A binder for this site on a CENP-V/GFA domain-containing protein from Sordariomycetes had to solve a mixed chemical problem. The surface was built largely from loops, with exposed aromatic rings lying close to acidic and basic side chains. Covering the rings meant excluding water, while the nearby charges needed either water or a partner.

The target sequence: MSTSTVTETETPQPKPGDSIVWRFNDDPMPKVPQTGGCRCGTVRFHIQHEVLTKQPGFHIPVKMCNCSICGRNGYLMIFPERDEIEWISGKDTLSEYRFATEKNAHKFCGRCGSSVLMDPEGTWKSWAGDVVGLNVRMLDDWDFEDLHLHKKNRKDCDPSKYATQIKAE

The starting design, a helical minibinder of 80 residues: QKKLSLEEQKEEALKQYIEKIEEVFPESKERVELMKLLAKKSVKKTKSVEELEKRFHKIGRKVMLLSAKELKEIAEQYRQ

Predicted complex (target, then binder):
């Protein structure tokens, strides 16, 4: 008798051309508890999220954007829903920076400066849900070798993002 | 007030999602067209409007990450 029911861990492998199509299927990926925080430990959080891994069949993309703010803050972003993040301590010590349209709050630890997340404050809700851009660098257990980096070239983005560099002194 | 059937509720949710993504991404026609295609496919697979809206949001999060090259490749695959 086959033991296929016992081997639930065996996942159909995507074909080479199917990897893109697989990303748009609604195949379940288990969410597990993970922990993170800033460099000094003042800000701590727990998150329910899929494991970041390069194992075949597990493609959680991590956004690596090179626009001015993303490049300077070192963002490697995933987009959990707000209620998947549980703040353990220090949420009220997060400082924020805004620019241009000011719709996005770039939050960092006010003590050590670690760039924790970008909060679009519900402005993506109608098309992406109530998500934040969480910096993967803030997770306790992350490694470059586990990330599916999706590089996004925004180097020549809207000049209004540089308004502060031409502001009168 | 008259209660819509499940299928009518799903079609209304799809219409609202399409209207929103067209408003949000007016300059990215290829991205909007891919999102519309994937959202329409989700309607047939879902048992509830809540599940359908969760699928729409997952589509948005995934498609927003695609490069112009990837959008072109996926669009070519879906036209075949």
């Amino acid at each position: 008798m086959s033991t296929s029911t016992v081997t639930e861990t065996e996942t159909p492998q995507p074909k080479p051309g199917d990897s893109i199509v697989w990303r748009f299927n609604d195949d379940p990926m288990p969410k597990v508890p993970q922990t993170g925080g800033c460099r000094c430990g003042t800000v701590r959080f727990h998150i329910q999220h899929e494991v970041l891994t390069k194992q075949p069949g597990f493609h959680i993309p991590v956004k690596m954007c090179n626009c001015s703010i993303c490049g300077r803050n070192g963002y490697l972003m995933i987009f959990p829903e707000r209620d998947e993040i549980e703040w353990i301590s220090g949420k009220d010590t997060l400082s924020e920076y805004r620019f241009a349209t000011e719709k996005n709050a770039h939050k960092f630890c006010g003590r050590c400066g670690s760039s924790v997340l970008m909060d679009p404050e519900g402005t993506w809700k109608s098309w992406a849900g109530d998500v934040v851009g969480l910096n993967v660098r803030m997770l306790d257990d992350w490694d470059f070798e586990d990330l599916h980096l999706h590089k996004k070239n925004r180097k020549d983005c809207d000049p209004s993002k540089y308004a502060t560099q031409i502001k009168a002194e | 007030q008259k209660k819509l059937s499940l299928e009518e509720q799903k079609e209304e949710a799809l219409k609202q999602y399409i209207e929103k993504i067209e408003e949000v991404f007016p300059e990215s026609k290829e991205r909007v067209e891919l999102m519309k295609l994937l959202a329409k496919k989700s309607v047939k697979k879902t048992k509830s409007v809540e599940e359908l809206e969760k699928r729409f949001h997952k589509i948005g999060r995934k498609v927003m990450l695609l490069s112009a090259k990837e959008l072109k490749e996926i669009a070519e695959q879906y036209r075949q």

Nothing was measured in a laboratory: every structure and every outcome here was computed. Each trial mutated the best design so far, called the template, and was compared with it.

At the start, the binder's Y17, V24, F25, H57 and M64 surrounded the target's W127, while its L38, K62, V63 and L66 lay against the target's F24. The binder's third helix spanned both patches, and its R61 formed a salt bridge with the target's E81.

Trial 1 changed L to V at position 65, in the third helix, and the design ranked higher. Leucine had rested against the target's P61 and K63; valine kept both and added H150. The shorter, branched side chain may have fitted this spot more closely, although the binder's K62 lost a hydrogen bond and its V63 left the target's F24. V65 entered the template.

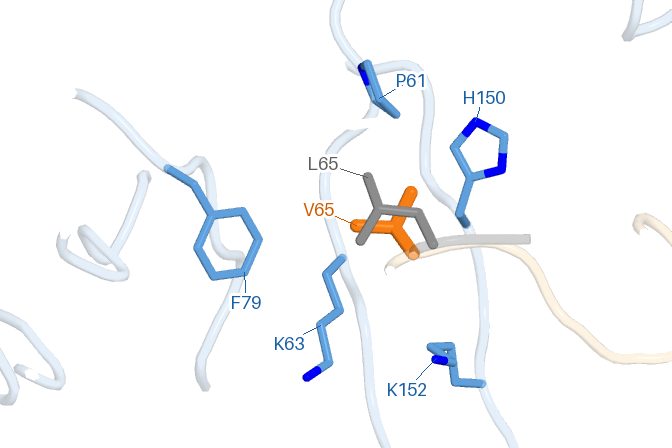
L to V at position 65 near the target's P61, K63 and H150, with the old side chain gray, the new one orange and target residues blue. Only one of the repeated predictions is pictured each time, with dashes for its possible hydrogen bonds; only those that persist from model to model count as bonds in the text.

In trial 2, R to N at position 55 ranked lower. This third-helix arginine had formed a salt bridge with the target's D27, whereas asparagine only grazed D26. A short, neutral amide probably could not replace a long cation beside this acidic loop, and arginine stayed.

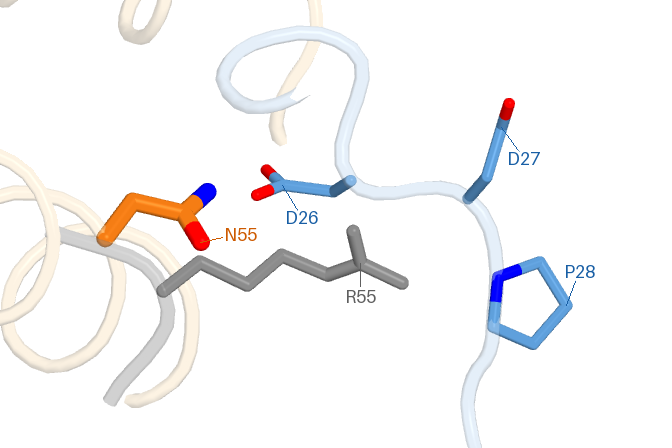
R to N at position 55 beside the target's D26, D27 and P28.

Trial 3, M to R at position 64, was predicted to be severely damaging and was dropped. Methionine had nestled among the target's F79, W124 and W127, with its backbone hydrogen-bonded to K152. With arginine, the binder could not be placed reliably, plausibly because a charge is costly to bury in an aromatic pocket.

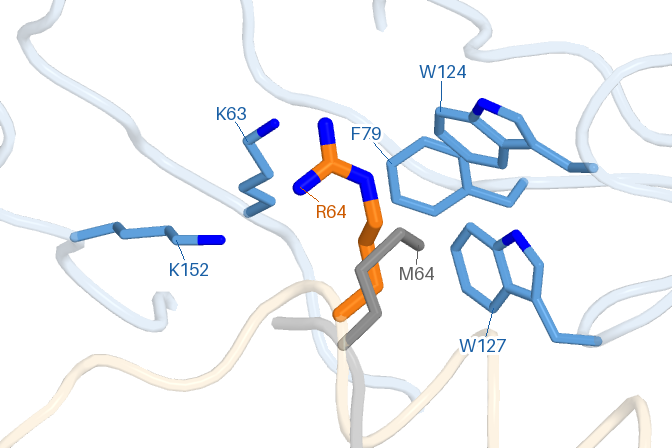
M to R at position 64 among the target's F79, W124 and W127.

K to R at position 58, in trial 4, was predicted to be advantageous. Lysine had hardly reached the target's P28, but arginine lay against it and hydrogen-bonded to the backbone of D26. Its flat guanidinium group, rich in hydrogen-bond donors, seemed better suited to the loop. The binder's I59 and I74 also gained contacts with the target's D26 and F24, respectively, and R58 was carried forward.

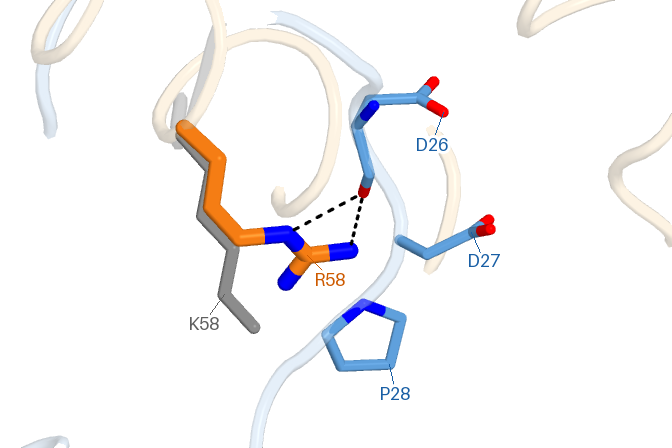
K to R at position 58 beside the target's D26, D27 and P28.

Trial 5 changed I to R at position 59, and the design ranked far lower. Isoleucine had leaned on the target's D26, so a cation might have seemed a natural partner. Yet no dependable binding arrangement emerged, leaving no contacts to explain the result. Isoleucine was retained.

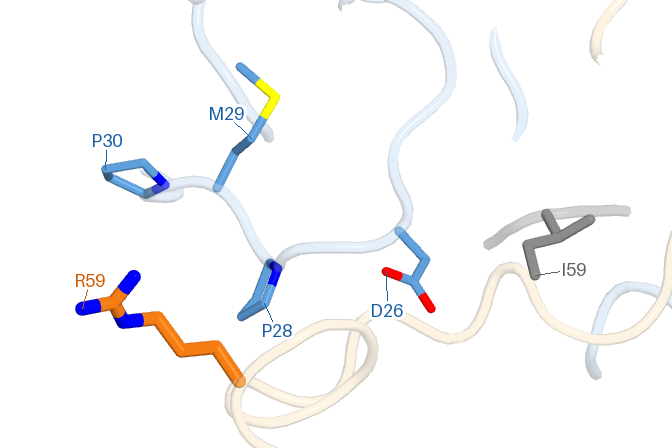
I to R at position 59, overlaid on the earlier design's pose, near the target's D26, P28 and M29.

Trial 6 combined F to Y at position 25, R to A at position 55 and V to L at position 65, and the set was predicted to be highly damaging. Tyrosine only skimmed the target's W127, alanine gave up the salt bridges to D26 and D27, and leucine traded H150 for F79. The binder also shifted. No single mutation could be blamed, and none was kept.

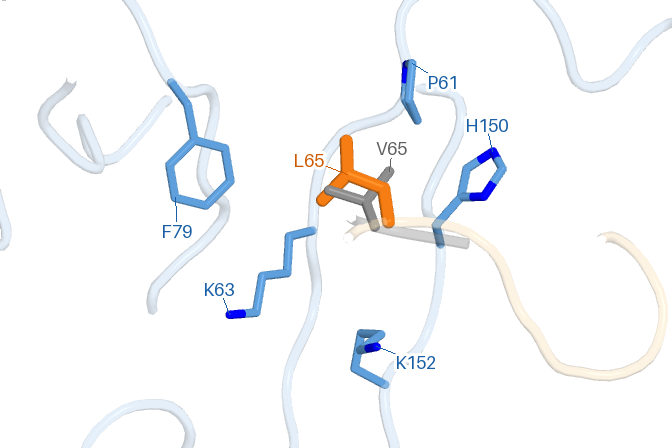
V to L at position 65 near the target's P61, K63, F79 and H150.

Trial 7 made K to V at position 20, S to A at position 42 and K to L at position 62, and the result ranked higher. Valine, in the first helix, added the target's W127 to an existing contact with S126. Alanine, in the second, gave up a hydrogen bond to the target's D26. Leucine lost lysine's hydrogen bond to the backbone of the target's N25 but settled against F24, D26 and F58.

Elsewhere, the binder's Y17 gained a hydrogen bond to the backbone of the target's W127, and its R58 gained one to the backbone of D27, along with a salt bridge to E50. Better nonpolar cover of the rings may have helped, but credit could not be divided. All three mutations joined the template.

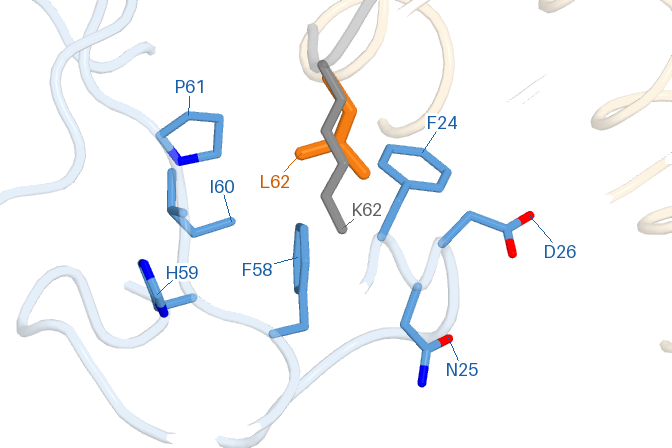
K to L at position 62 near the target's F24, N25, D26 and F58.

In trial 8, E to K at position 27 was predicted to be tolerated. Neither side chain at this binder loop position held a lasting contact with the target, which probably explained why reversing the charge mattered so little. The binder's V65 lost touch with the target's H150 without evident cost. The template was unchanged.

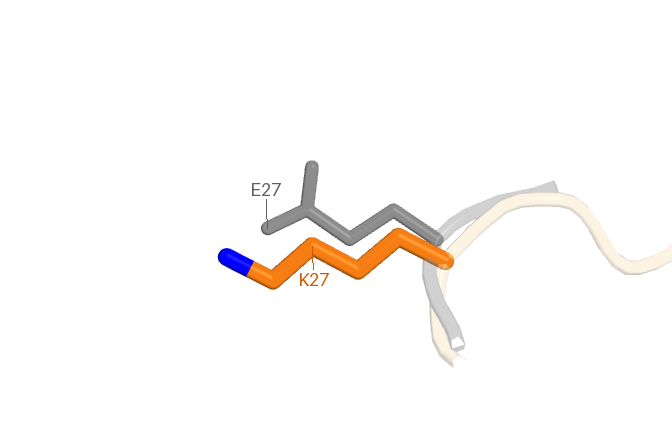
E to K at position 27, with no target residue close enough to draw.

Trial 9 brought together K to L at position 41, L to M at position 66 and I to L at position 74; it ranked far lower and was discarded. Position 41 stayed clear of the target. The other two both left the target's F24, with methionine brushing H150 and K152 and leucine meeting V21. As the binder moved, its K45 and R55 lost their salt bridges to the target's D27, so the harm may have spread well beyond the mutated positions.

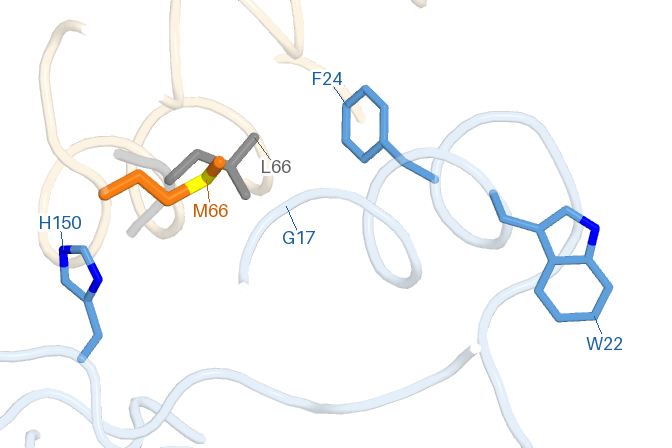
L to M at position 66 near the target's W22, F24 and H150.

Trial 10 tested R to Y at position 58, I to H at position 59 and I to W at position 74, a combination predicted to be damaging. Tyrosine retained only glancing contact with the target's D26, D27, P28 and E50, and histidine made no stable contact. Tryptophan lay on the target's W22 and R23 instead of F24. Losing arginine's polar network was a plausible but unisolated cause, and the template stood.

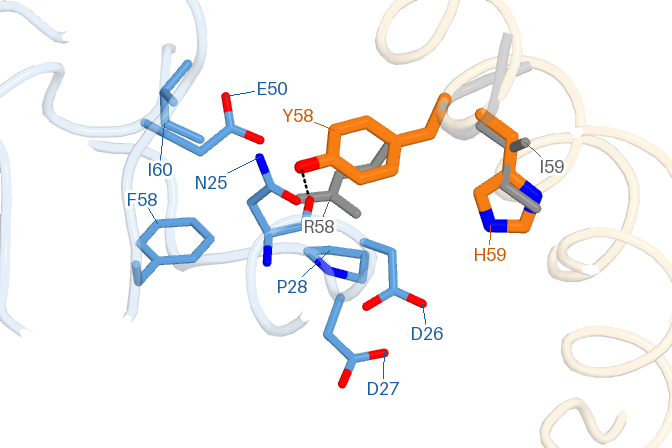
R to Y at position 58 and I to H at position 59 near the target's D26, D27, P28 and E50.

Trial 11 tried I to L at position 74 alone, and it ranked about level with the template, which was kept. This time the fourth-helix leucine held on to the target's F24 while adding V21. Either aliphatic shape evidently served, suggesting that the drop in trial 9 had required at least one of the other mutations.

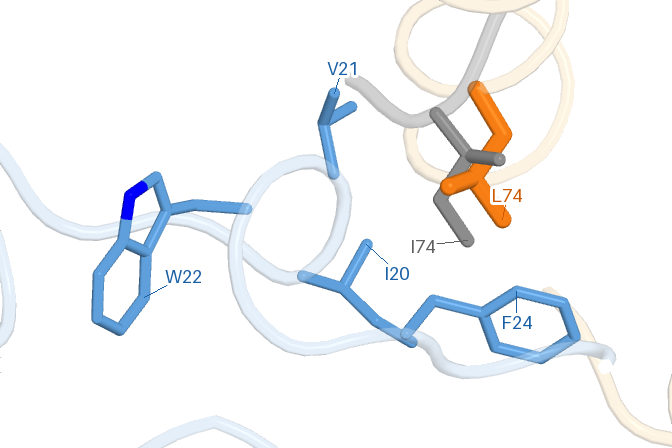
I to L at position 74 near the target's V21 and F24.

R to P at position 55 ranked lower in trial 12 and was not adopted. Arginine's salt bridge to the target's D27 and its contact with P28 disappeared. The binder also shifted, and its Y17 and V20 came away from the target's W127. As with asparagine, the missing charge probably mattered, and proline may additionally have distorted the helix.

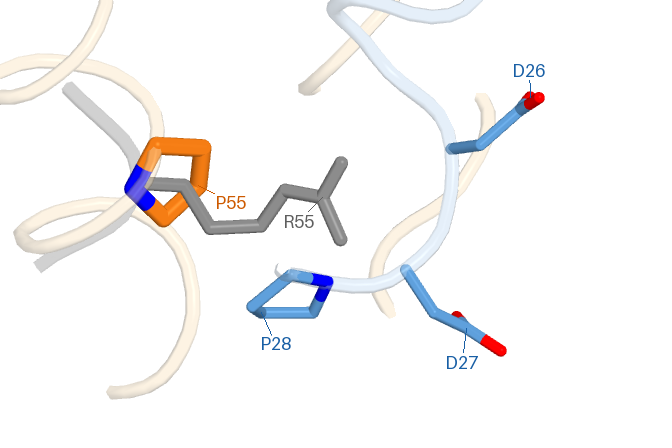
R to P at position 55 beside the target's D26, D27 and P28.

Trial 13, E to V at position 12, was predicted to be neutral. This first-helix position had no persistent contact with the target before or after, so a nonpolar side chain presumably had nothing to cover. Glutamate remained.

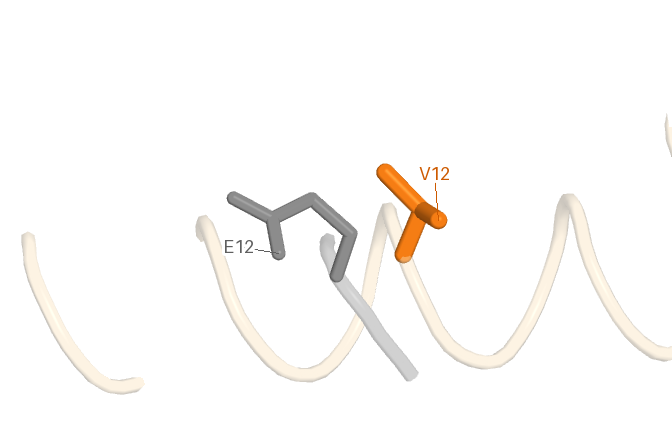
E to V at position 12, with no target residue near enough to show.

When trial 14 made F to Y at position 25 on its own, the design ranked lower. Phenylalanine, in a binder loop, had pressed against the target's W127, but tyrosine scarcely met it. The added hydroxyl may have lacked room or a partner, and could have contributed to the result of trial 6. Phenylalanine was kept.

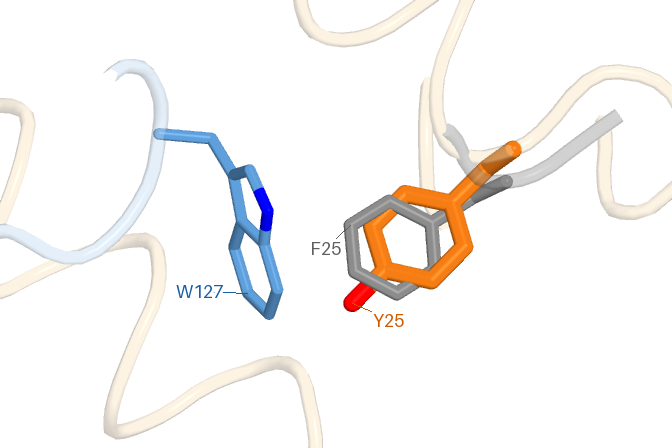
F to Y at position 25 beside the target's W127.

Trial 15 combined R to Y at position 31, R to Q at position 58 and Q to L at position 77, and was predicted to be strongly damaging. Tyrosine removed a positive charge near the target's K152, and leucine found V21. Glutamine, however, lost arginine's hold on the target's acidic loop and E50, and the binder shifted. This echoed trial 10, though again position 58 had not changed alone. The set was rejected.

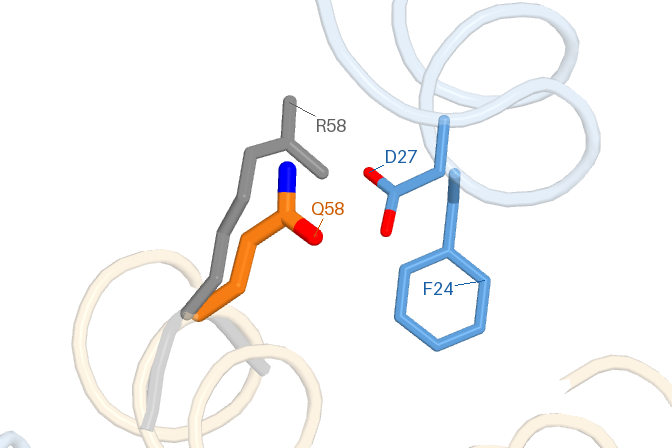
R to Q at position 58 near the target's F24 and D27, with the old binder overlaid on the new pose.

In trial 16, Y to D at position 17, V to E at position 20 and M to F at position 64 together ranked far lower and were set aside. Aspartate lost both the packing and the hydrogen bond to the target's W127, and glutamate kept only S126. Phenylalanine preserved methionine's contacts and added the target's K63. Placing carboxylates beside the tryptophan seemed the likelier cause, although phenylalanine could not be cleared.

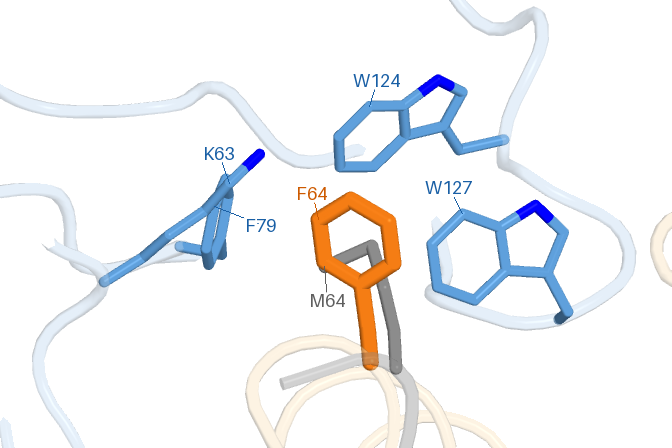
M to F at position 64 among the target's K63, F79, W124 and W127.

Trial 17 changed L to I at position 38, in the second helix, and was predicted to be tolerated. Both side chains lay against the target's F24 and D26, so the branching apparently made little difference. With no gain, leucine stayed.

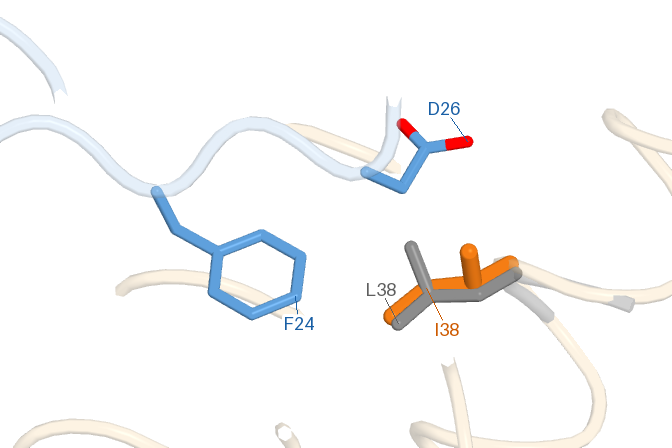
L to I at position 38 against the target's F24 and D26.

The best design overall was the template from trial 7, carrying V20, A42, R58, L62 and V65. It ranked far higher than the start, and its interface was predicted with confidence.

The final sequence: QKKLSLEEQKEEALKQYIEVIEEVFPESKERVELMKLLAKKAVKKTKSVEELEKRFHRIGRLVMVLSAKELKEIAEQYRQ

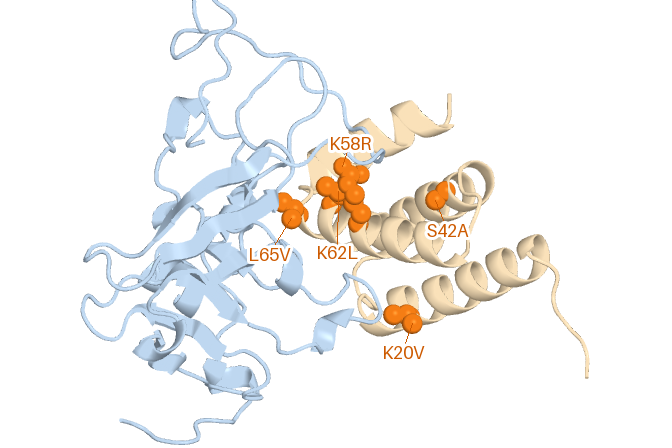
The final complex, with the target pale blue, the binder pale orange and side chains that differ from the start as orange spheres.

The predictions favored nonpolar cover for the target's aromatic patches. The binder's Y17, V20, V24 and F25 enclosed the target's W127, with phenylalanine preferred to tyrosine at 25, while the binder's M64 filled the pocket formed by F79, W124 and W127. Around the target's F24, the binder used aliphatic residues at 38, 62, 66 and 74, with leucine and isoleucine about equal at 38 and 74. At binder position 65, valine was favored over leucine.

The target's acidic residues called for long cations in particular places: arginine at binder position 55 for D27, and at 58 for E50 and the loop backbone. The binder's K45 and R61 also formed salt bridges, though neither was varied. The predictions argued against arginine at binder positions 59 and 64, against asparagine or proline at 55 and, less certainly, against replacing arginine at 58 with a neutral residue or placing acids beside the target's W127.